Scientist: The surface our binder covers is mostly helical: a greasy strip of phenylalanine, leucine, isoleucine and valine, edged by arginines and glutamates. It belongs to a bacterial protein of the DUF6915 family, and the sequence may be only one domain of it. The binder is a 68-residue minibinder. Structures and outcomes alike are computed: a prediction model's interface score settles each verdict, and no assay has been done.
Target sequence: MHTFKHAVSSAKRFGGNPQDYQEIHNWFDASKEFFADFRHRALRHHSQGIFEAERIFGITIINSEGKDVPVRYIGEQHVREDCGGFIPTVSDWLRHIRREHWMSKGYEL
Starting binder: SNEERDERRLERLKRRLKKAKEDFAKVFDQLESGDPVADEEARSALHRVLESSTDYEIQRRKIERNNQ

Modelled complex:
Amino acid sequence: MHTFKHAVSSAKRFGGNPQDYQEIHNWFDASKEFFADFRHRALRHHSQGIFEAERIFGITIINSEGKDVPVRYIGEQHVREDCGGFIPTVSDWLRHIRREHWMSKGYEL
Amino acid sequence: SNEERDERRLERLKRRLKKAKEDFAKVFDQLESGDPVADEEARSALHRVLESSTDYEIQRRKIERNNQ
């Protein structure tokens, strides 16, 4: 999902304007600088990444309607939207990246 | 000055983040190719990228606030 579409979704869920949420969503998707494919999400699209967002942006933000919005909810929304409704752990990502020896012998990429 | 110290810290954090990215890229290549990697080694490398990128962003935002 494009980063702005995440911000629009946050505004629909929590009120305010997409601009209230854009910086948080930009942070989740900035990992694209590390890898050229979807696996860049392994860096931030998980429960630990949501904790790191709270360290950066605080436990809550105040939207343009003056409401306190938990950063955890915004992060969970972003990750669920990109991961088919699931919030993976770091281990979930690492397990799915790791290849078994037998897979590569018969597999053509 | 405090501003000079803050900027030097930001540069140190940026270098630390670059190193962590490079280290994780090697682990990622090993995982993708099917080479053995200890679970704890892979997890540690990812956490270092997370922590260094978080620390960098916190410092960057601190400097931005102080410039306003």
How does this starting design, our first incumbent, sit on that surface?

Colleague: In the model, two binder helices do the work. On helix 1, binder F24, F28 and L31 cover nonpolar parts of the target around F35, L43 and I97, while K21 lies against target F34. On helix 2, binder A42, L46, V49, L50 and I58 continue the greasy contact. Around them are charge pairs: binder E32 with target R39, D39 with R98, D55 with R55, and both R60 and R61 with E23. Where the helices join, the backbones of binder L31, E32 and V37 hydrogen-bond to target R98 and R99.

Scientist: The first round's swap is T54->V, on binder helix 2. What happens?

Colleague: It ranks worse than the incumbent, which stays. Binder T54 hydrogen-bonds to target E52 and also touches R55 and I56. V54 still touches all three, but the hydrogen bond is gone. The likely reason is that valine's side chain is nonpolar and can't replace that bond. Nearby, binder E51 now pairs with target R55 but also sits close to the like-charged E52.

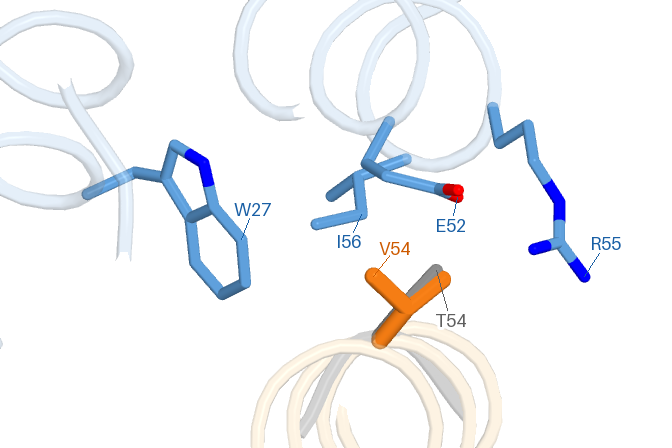
Close-up of T54->V, with the old side chain in gray, the new one in orange and target residues W27, E52, R55 and I56 in blue. Each close-up shows one of several predicted models, with close polar atoms joined by dashes; the text counts only contacts that most of the models share.

Scientist: Next is D35->E, in the binder's loop between the helices.

Colleague: No real change is predicted in binding, so the incumbent stays. Neither D35 nor E35 makes a steady contact with the target, and both are acidic. A swap that keeps the charge and sits away from the interface would be expected to matter little.

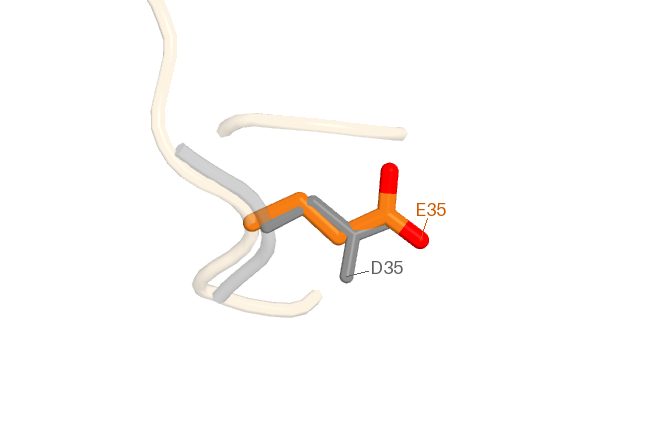
Close-up of D35->E in the binder loop, where no target residue is close enough to be drawn.

Scientist: Now E57->K, on helix 2. It reverses the charge.

Colleague: This is predicted to impair binding severely, and the incumbent is kept. Binder E57 rests against target I56 and lies near E23, a glutamate like itself. On charge alone, lysine looks like the better neighbor for E23, yet the model can't place the K57 variant with confidence. With no reliable contacts to read, the size of the loss goes unexplained.

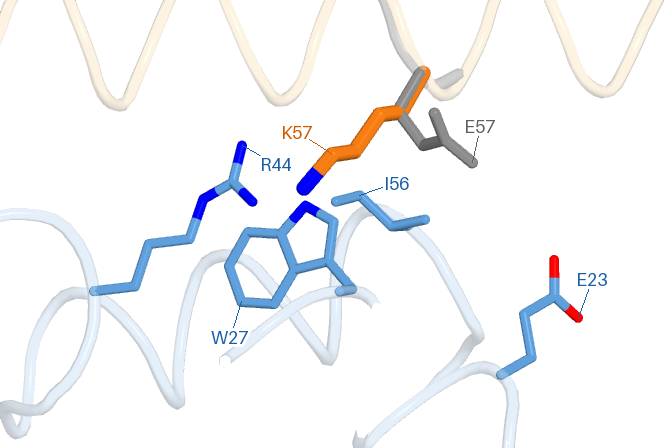
Close-up of E57->K, the variant laid onto the earlier design's pose, with target residues E23, W27, R44 and I56.

Scientist: What about R61->Q, further along the same helix?

Colleague: Affinity is expected to fall, so the incumbent holds. Binder R61 forms a salt bridge with target E23, hydrogen-bonds to the backbone of I56 and lies against F57. Q61 keeps only faint contact with those three residues. Glutamine is polar but uncharged, so the loss of the salt bridge probably counts here.

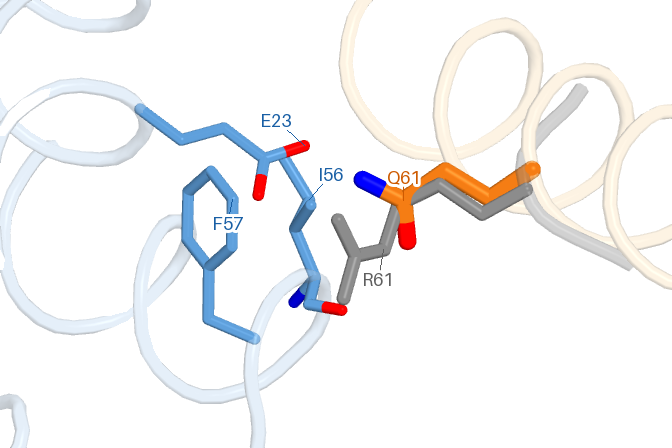
Close-up of R61->Q, with target residues E23, I56 and F57.

Scientist: The following round swaps E32->A, near the end of helix 1.

Colleague: It ranks about level with the incumbent, which we keep. That is surprising, because a good deal disappears: the salt bridge from binder E32 to target R39, the backbone hydrogen bonds that E32 and L31 share with R99, the one from V37 to R98, and L31's contact with R98. A32 has only a slight touch on I97. The contacts don't explain why so much can go at so little predicted cost.

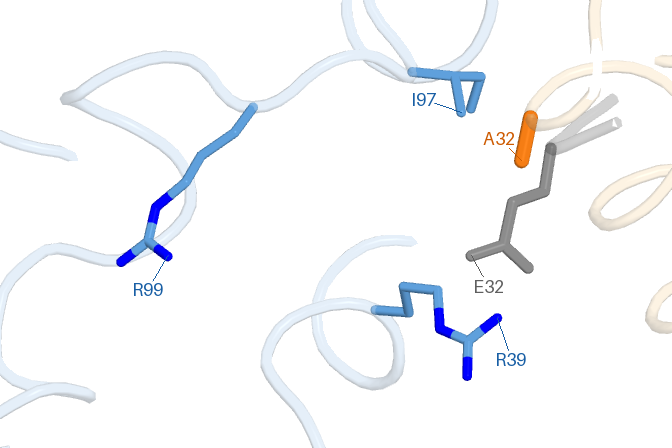
Close-up of E32->A, with target residues R39, I97 and R99.

Scientist: And V37->Q, in the loop?

Colleague: Binding is predicted to be impaired, and the incumbent stays put. The backbone of binder V37 hydrogen-bonds to target R98; with Q37 that bond is lost, along with the backbone pairing between binder L31 and target R99. Those losses may contribute, but E32->A loses the same two bonds and ranks level, so they can't be the whole story.

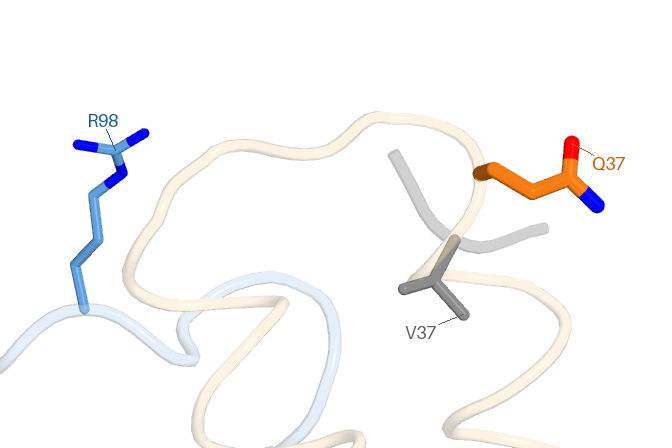
Close-up of V37->Q, with target residue R98.

Scientist: Back to position 61, this time with R61->V.

Colleague: Much worse, by the prediction, so the incumbent remains. Binder R61 gives up its salt bridge to target E23, its hydrogen bond to the backbone of I56 and its contact with F57, and the model has no trustworthy placement for V61. Like glutamine, valine has no charge to offer E23; it also lacks glutamine's polarity, which may be why the predicted drop is steeper.

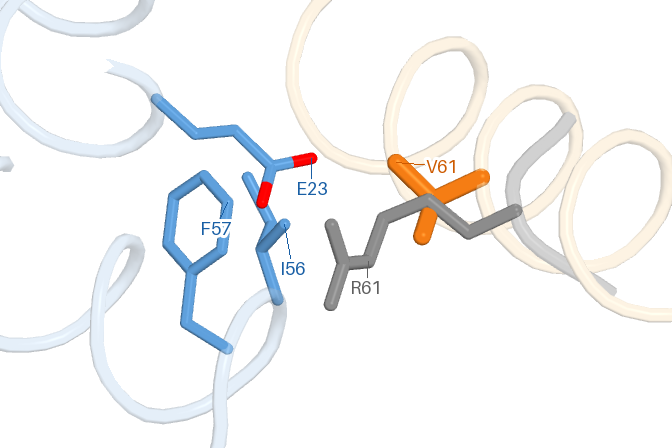
Close-up of R61->V, with target residues E23, I56 and F57.

Scientist: Position 43 is next, on helix 2: R43->E.

Colleague: This swap is predicted to improve binding, and the E43 design becomes the incumbent. Binder R43 has only loose contact with target V90, S91 and L94. E43 hydrogen-bonds to S91 and sits firmly against L94. A plausible reason is that polar S91 now has a hydrogen-bonding partner. Binder R61 also picks up contact with target I56.

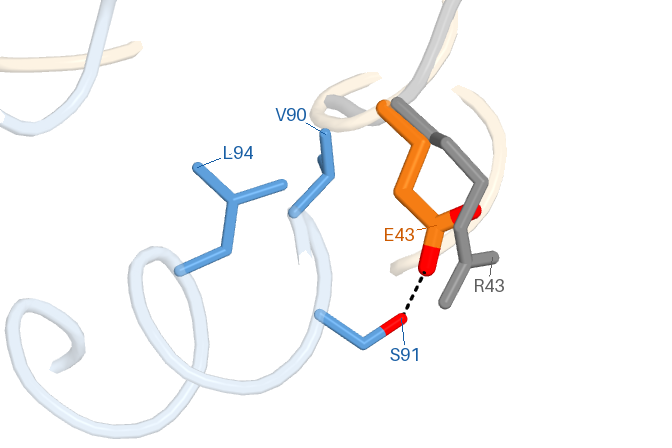
Close-up of R43->E, with target residues V90, S91 and L94.

Scientist: Does E32->A behave the same way on this new incumbent?

Colleague: No, here it ranks worse, and the E43 design stays. In this incumbent, the listed contact for binder E32 is a backbone hydrogen bond to target R99. A32 loses it and keeps only a weak touch on I97. The lost bond may matter, but a similar loss cost nothing clear in the starting design, so the contacts don't settle why the two rounds differ.

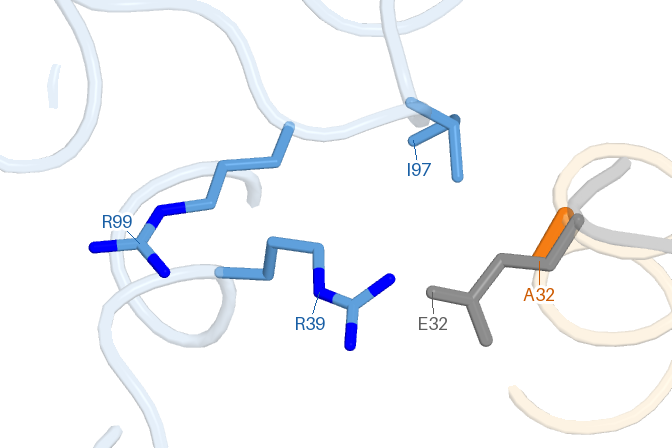
Close-up of E32->A in the design carrying E43, with target residues R39, I97 and R99.

Scientist: Another try at position 61: R61->L.

Colleague: A large loss of affinity is expected, so the incumbent is unchanged. Binder R61 pairs with target E23 and lies along I56 and F57, whereas L61 only grazes I56. Glutamine, valine and leucine all rank below arginine here, and all three lack the positive charge that can pair with E23.

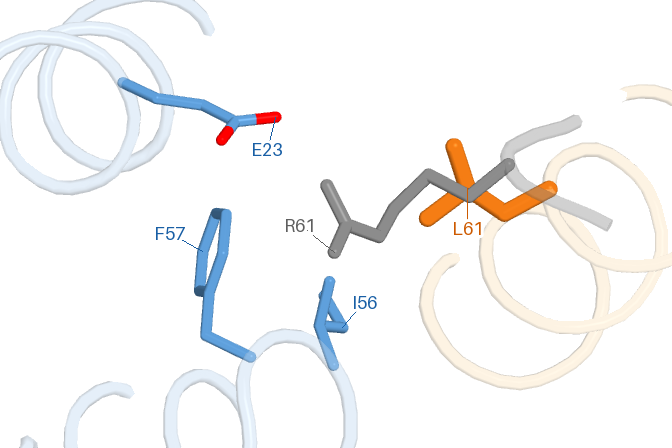
Close-up of R61->L, with target residues E23, I56 and F57.

Scientist: What does L50->A do, in the middle of helix 2?

Colleague: It is predicted to impair binding, and the incumbent carries on. Binder L50 covers target L43, H46 and Q48. A50 loses all three and is left with a slight touch on E52. The simplest reading is size: alanine is too small to fill leucine's place.

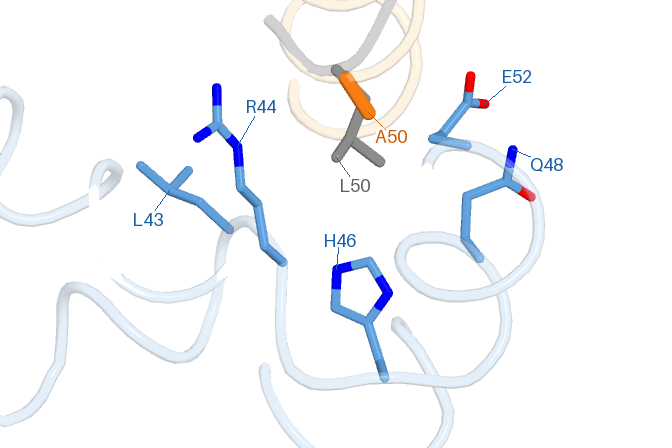
Close-up of L50->A, with target residues L43, R44, H46, Q48 and E52.

Scientist: Moving to helix 1, the swap is K21->G.

Colleague: The variant ranks worse, leaving the incumbent in place. Binder K21 lies against target F34, while G21 has no steady contact with the target. Binder R61 also loses its touch on target I56. Glycine has no side chain to cover F34, which probably accounts for at least part of the loss.

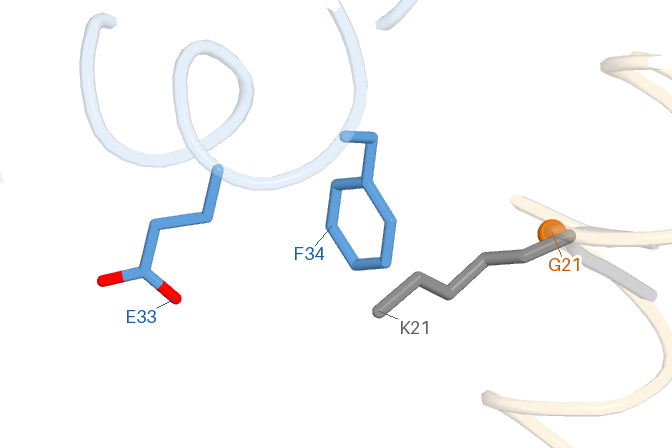
Close-up of K21->G, with target residues E33 and F34.

Scientist: And K21->V at the same position?

Colleague: Little or no change is predicted, so the incumbent isn't replaced. V21 still covers target F34, as K21 does. Taken with the glycine result, this suggests that a side chain touching F34 matters more than a positive charge. Elsewhere the changes are mixed: binder E57 gains contact with target W27 and R61 gains a hydrogen bond to the backbone of I56, while T54 loses contact with E52 and I58 with R55.

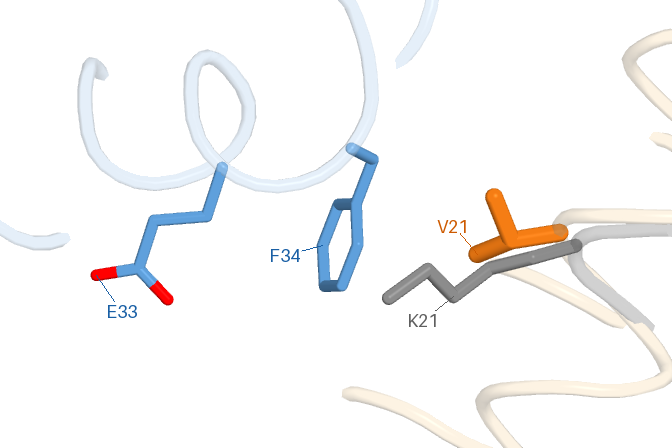
Close-up of K21->V, with target residues E33 and F34.

Scientist: Then I58->F, which puts a larger nonpolar side chain on helix 2.

Colleague: Binding is predicted to be impaired badly, and the incumbent survives. Binder I58 sits against target R55 and I56. For F58 the model gives no placement worth trusting, so there are no new contacts to compare. The ring may simply be too bulky for the space isoleucine occupies, but that is a guess from size alone.

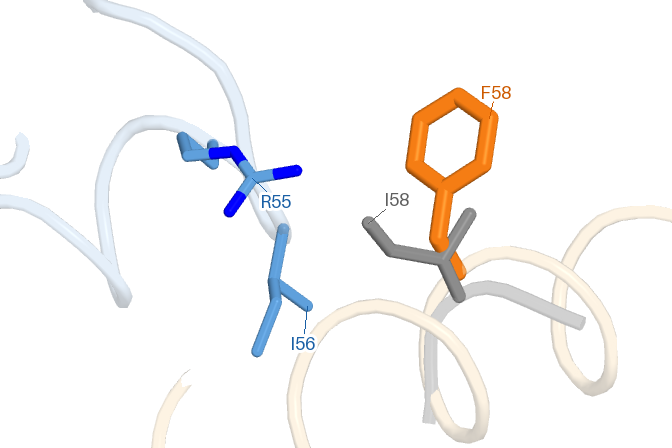
Close-up of I58->F, with target residues R55 and I56.

Scientist: V49->F also brings in a phenylalanine on helix 2. How does it do?

Colleague: It ranks better, and the design with E43 and F49 is the new incumbent. Binder V49 touches target L43 alone; F49 reaches F34, F35 and L43. A larger aromatic side chain plausibly suits this greasy, phenylalanine-rich patch. There are costs: binder L46 loses contact with target L43, L50 loses H46, and E51 comes close to the like-charged E52.

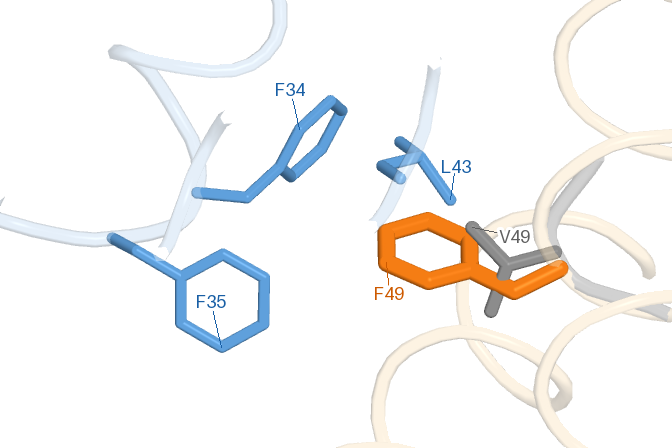
Close-up of V49->F, with target residues F34, F35 and L43.

Scientist: On helix 1, the next round swaps F28->M.

Colleague: The prediction is roughly a tie, so the incumbent stays. Binder F28 covers target F35, R39 and I97. M28 keeps F35 and I97 but loses R39, and binder E32 loses its backbone hydrogen bond to R99. Methionine is also large and nonpolar, which may be enough to hold the greasy part of the contact.

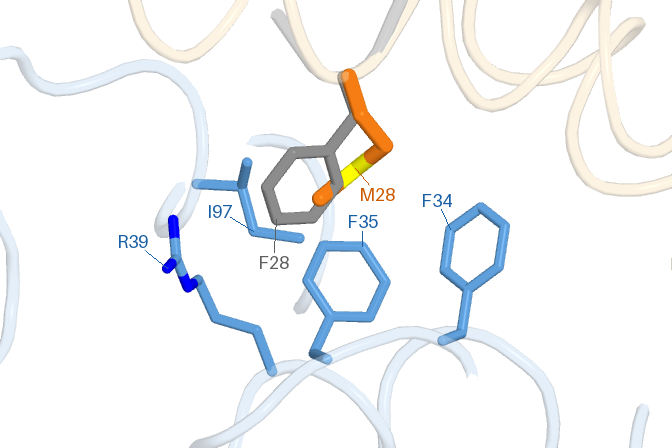
Close-up of F28->M, with target residues F34, F35, R39 and I97.

Scientist: What about A38->W, in the loop just before helix 2?

Colleague: It ranks far worse, and the incumbent stands. Binder A38 has only slight contact with target R98, and W38 finds no steady contact at all. Meanwhile the backbone hydrogen bonds from binder L31 and E32 to target R99, and from V37 to R98, all vanish, though L46 regains contact with L43. Tryptophan's bulk may disturb how the loop sits.

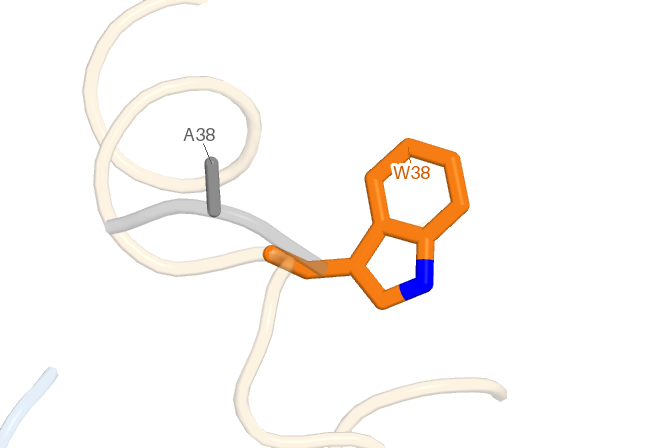
Close-up of A38->W, the old binder laid onto the new pose, where no target residue is close enough to be drawn.

Scientist: R48->D, on helix 2, reverses another charge.

Colleague: Predicted binding hardly moves, so we keep the incumbent. Neither R48 nor D48 has a steady contact with the target. That distance probably explains why even a reversed charge makes so little difference.

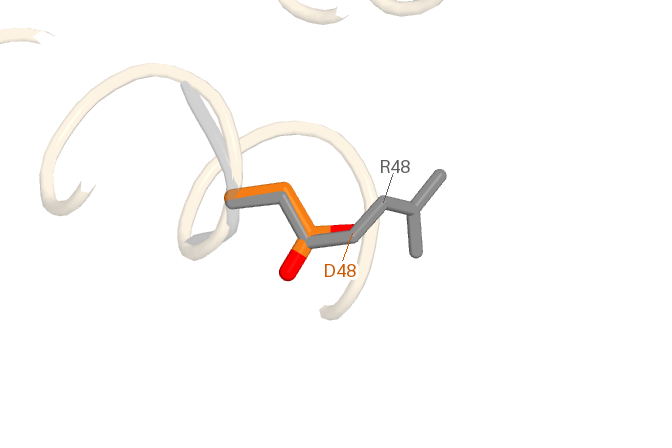
Close-up of R48->D on binder helix 2, where no target residue is close enough to be drawn.

Scientist: And next door, H47->L?

Colleague: This one is predicted to improve binding, and it takes over as the incumbent. Both H47 and L47 lie against target Q48, so the direct contact looks much the same. The one listed gain is binder L50 touching target L43. Leucine's nonpolar character may suit the spot, but the contacts explain the improvement only thinly.

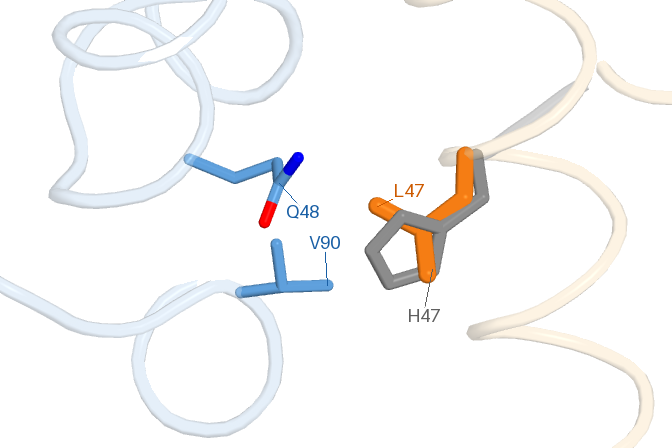
Close-up of H47->L, with target residues Q48 and V90.

Scientist: So which design ends up best?

Colleague: That last incumbent, which carries R43->E, V49->F and H47->L. It ranks far better than the starting design, and its interface is modelled with confidence.
Final binder: SNEERDERRLERLKRRLKKAKEDFAKVFDQLESGDPVADEEAESALLRFLESSTDYEIQRRKIERNNQ

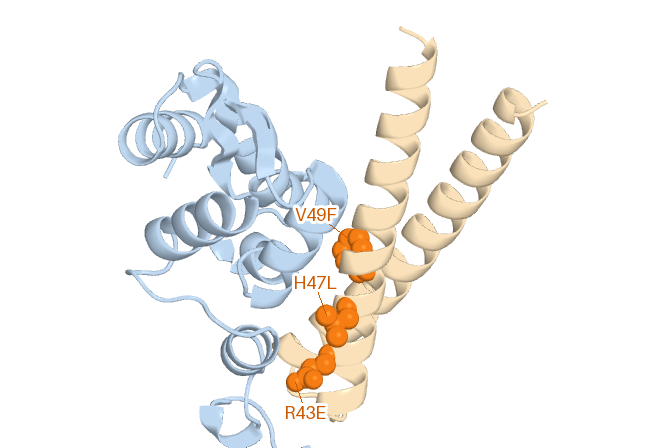
The whole final complex, with the target in pale blue, the binder in pale orange and the side chains that differ from the start shown as orange spheres.

Scientist: What does this target want from a binder, then?

Colleague: The predictions favor a greasy core with well-placed charged and polar side chains around it. On binder helix 2, they favor a large aromatic at 49 against target F34 and L43, and leucine at 50, where alanine is too little. Position 58 favors isoleucine over phenylalanine, so bigger is not always better. Leucine at 47 is also favored, though the reason is less clear.

On helix 1, position 28 accepts phenylalanine or methionine. Position 21 needs a side chain that covers target F34; lysine and valine serve about equally, and glycine does not.

Among the polar positions, 61 gives the most consistent lesson: keep arginine to pair with target E23, because all three uncharged replacements rank worse. Threonine at 54 is favored for its hydrogen bond to E52, and glutamate at 43 for its bond to S91. Avoid lysine at 57, even though the contacts don't say why. Glutamate at 32 is the safer choice, but its value seems to depend on the rest of the design.

In the loop, the predictions favor keeping valine at 37 and avoiding tryptophan at 38. The swaps at 35 and 48, away from the target, change little. The binder's other charge pairs, D39 with target R98, D55 with R55 and R60 with E23, look sensible in the model, but no swap tests them. Whether any of these designs really binds is still unknown.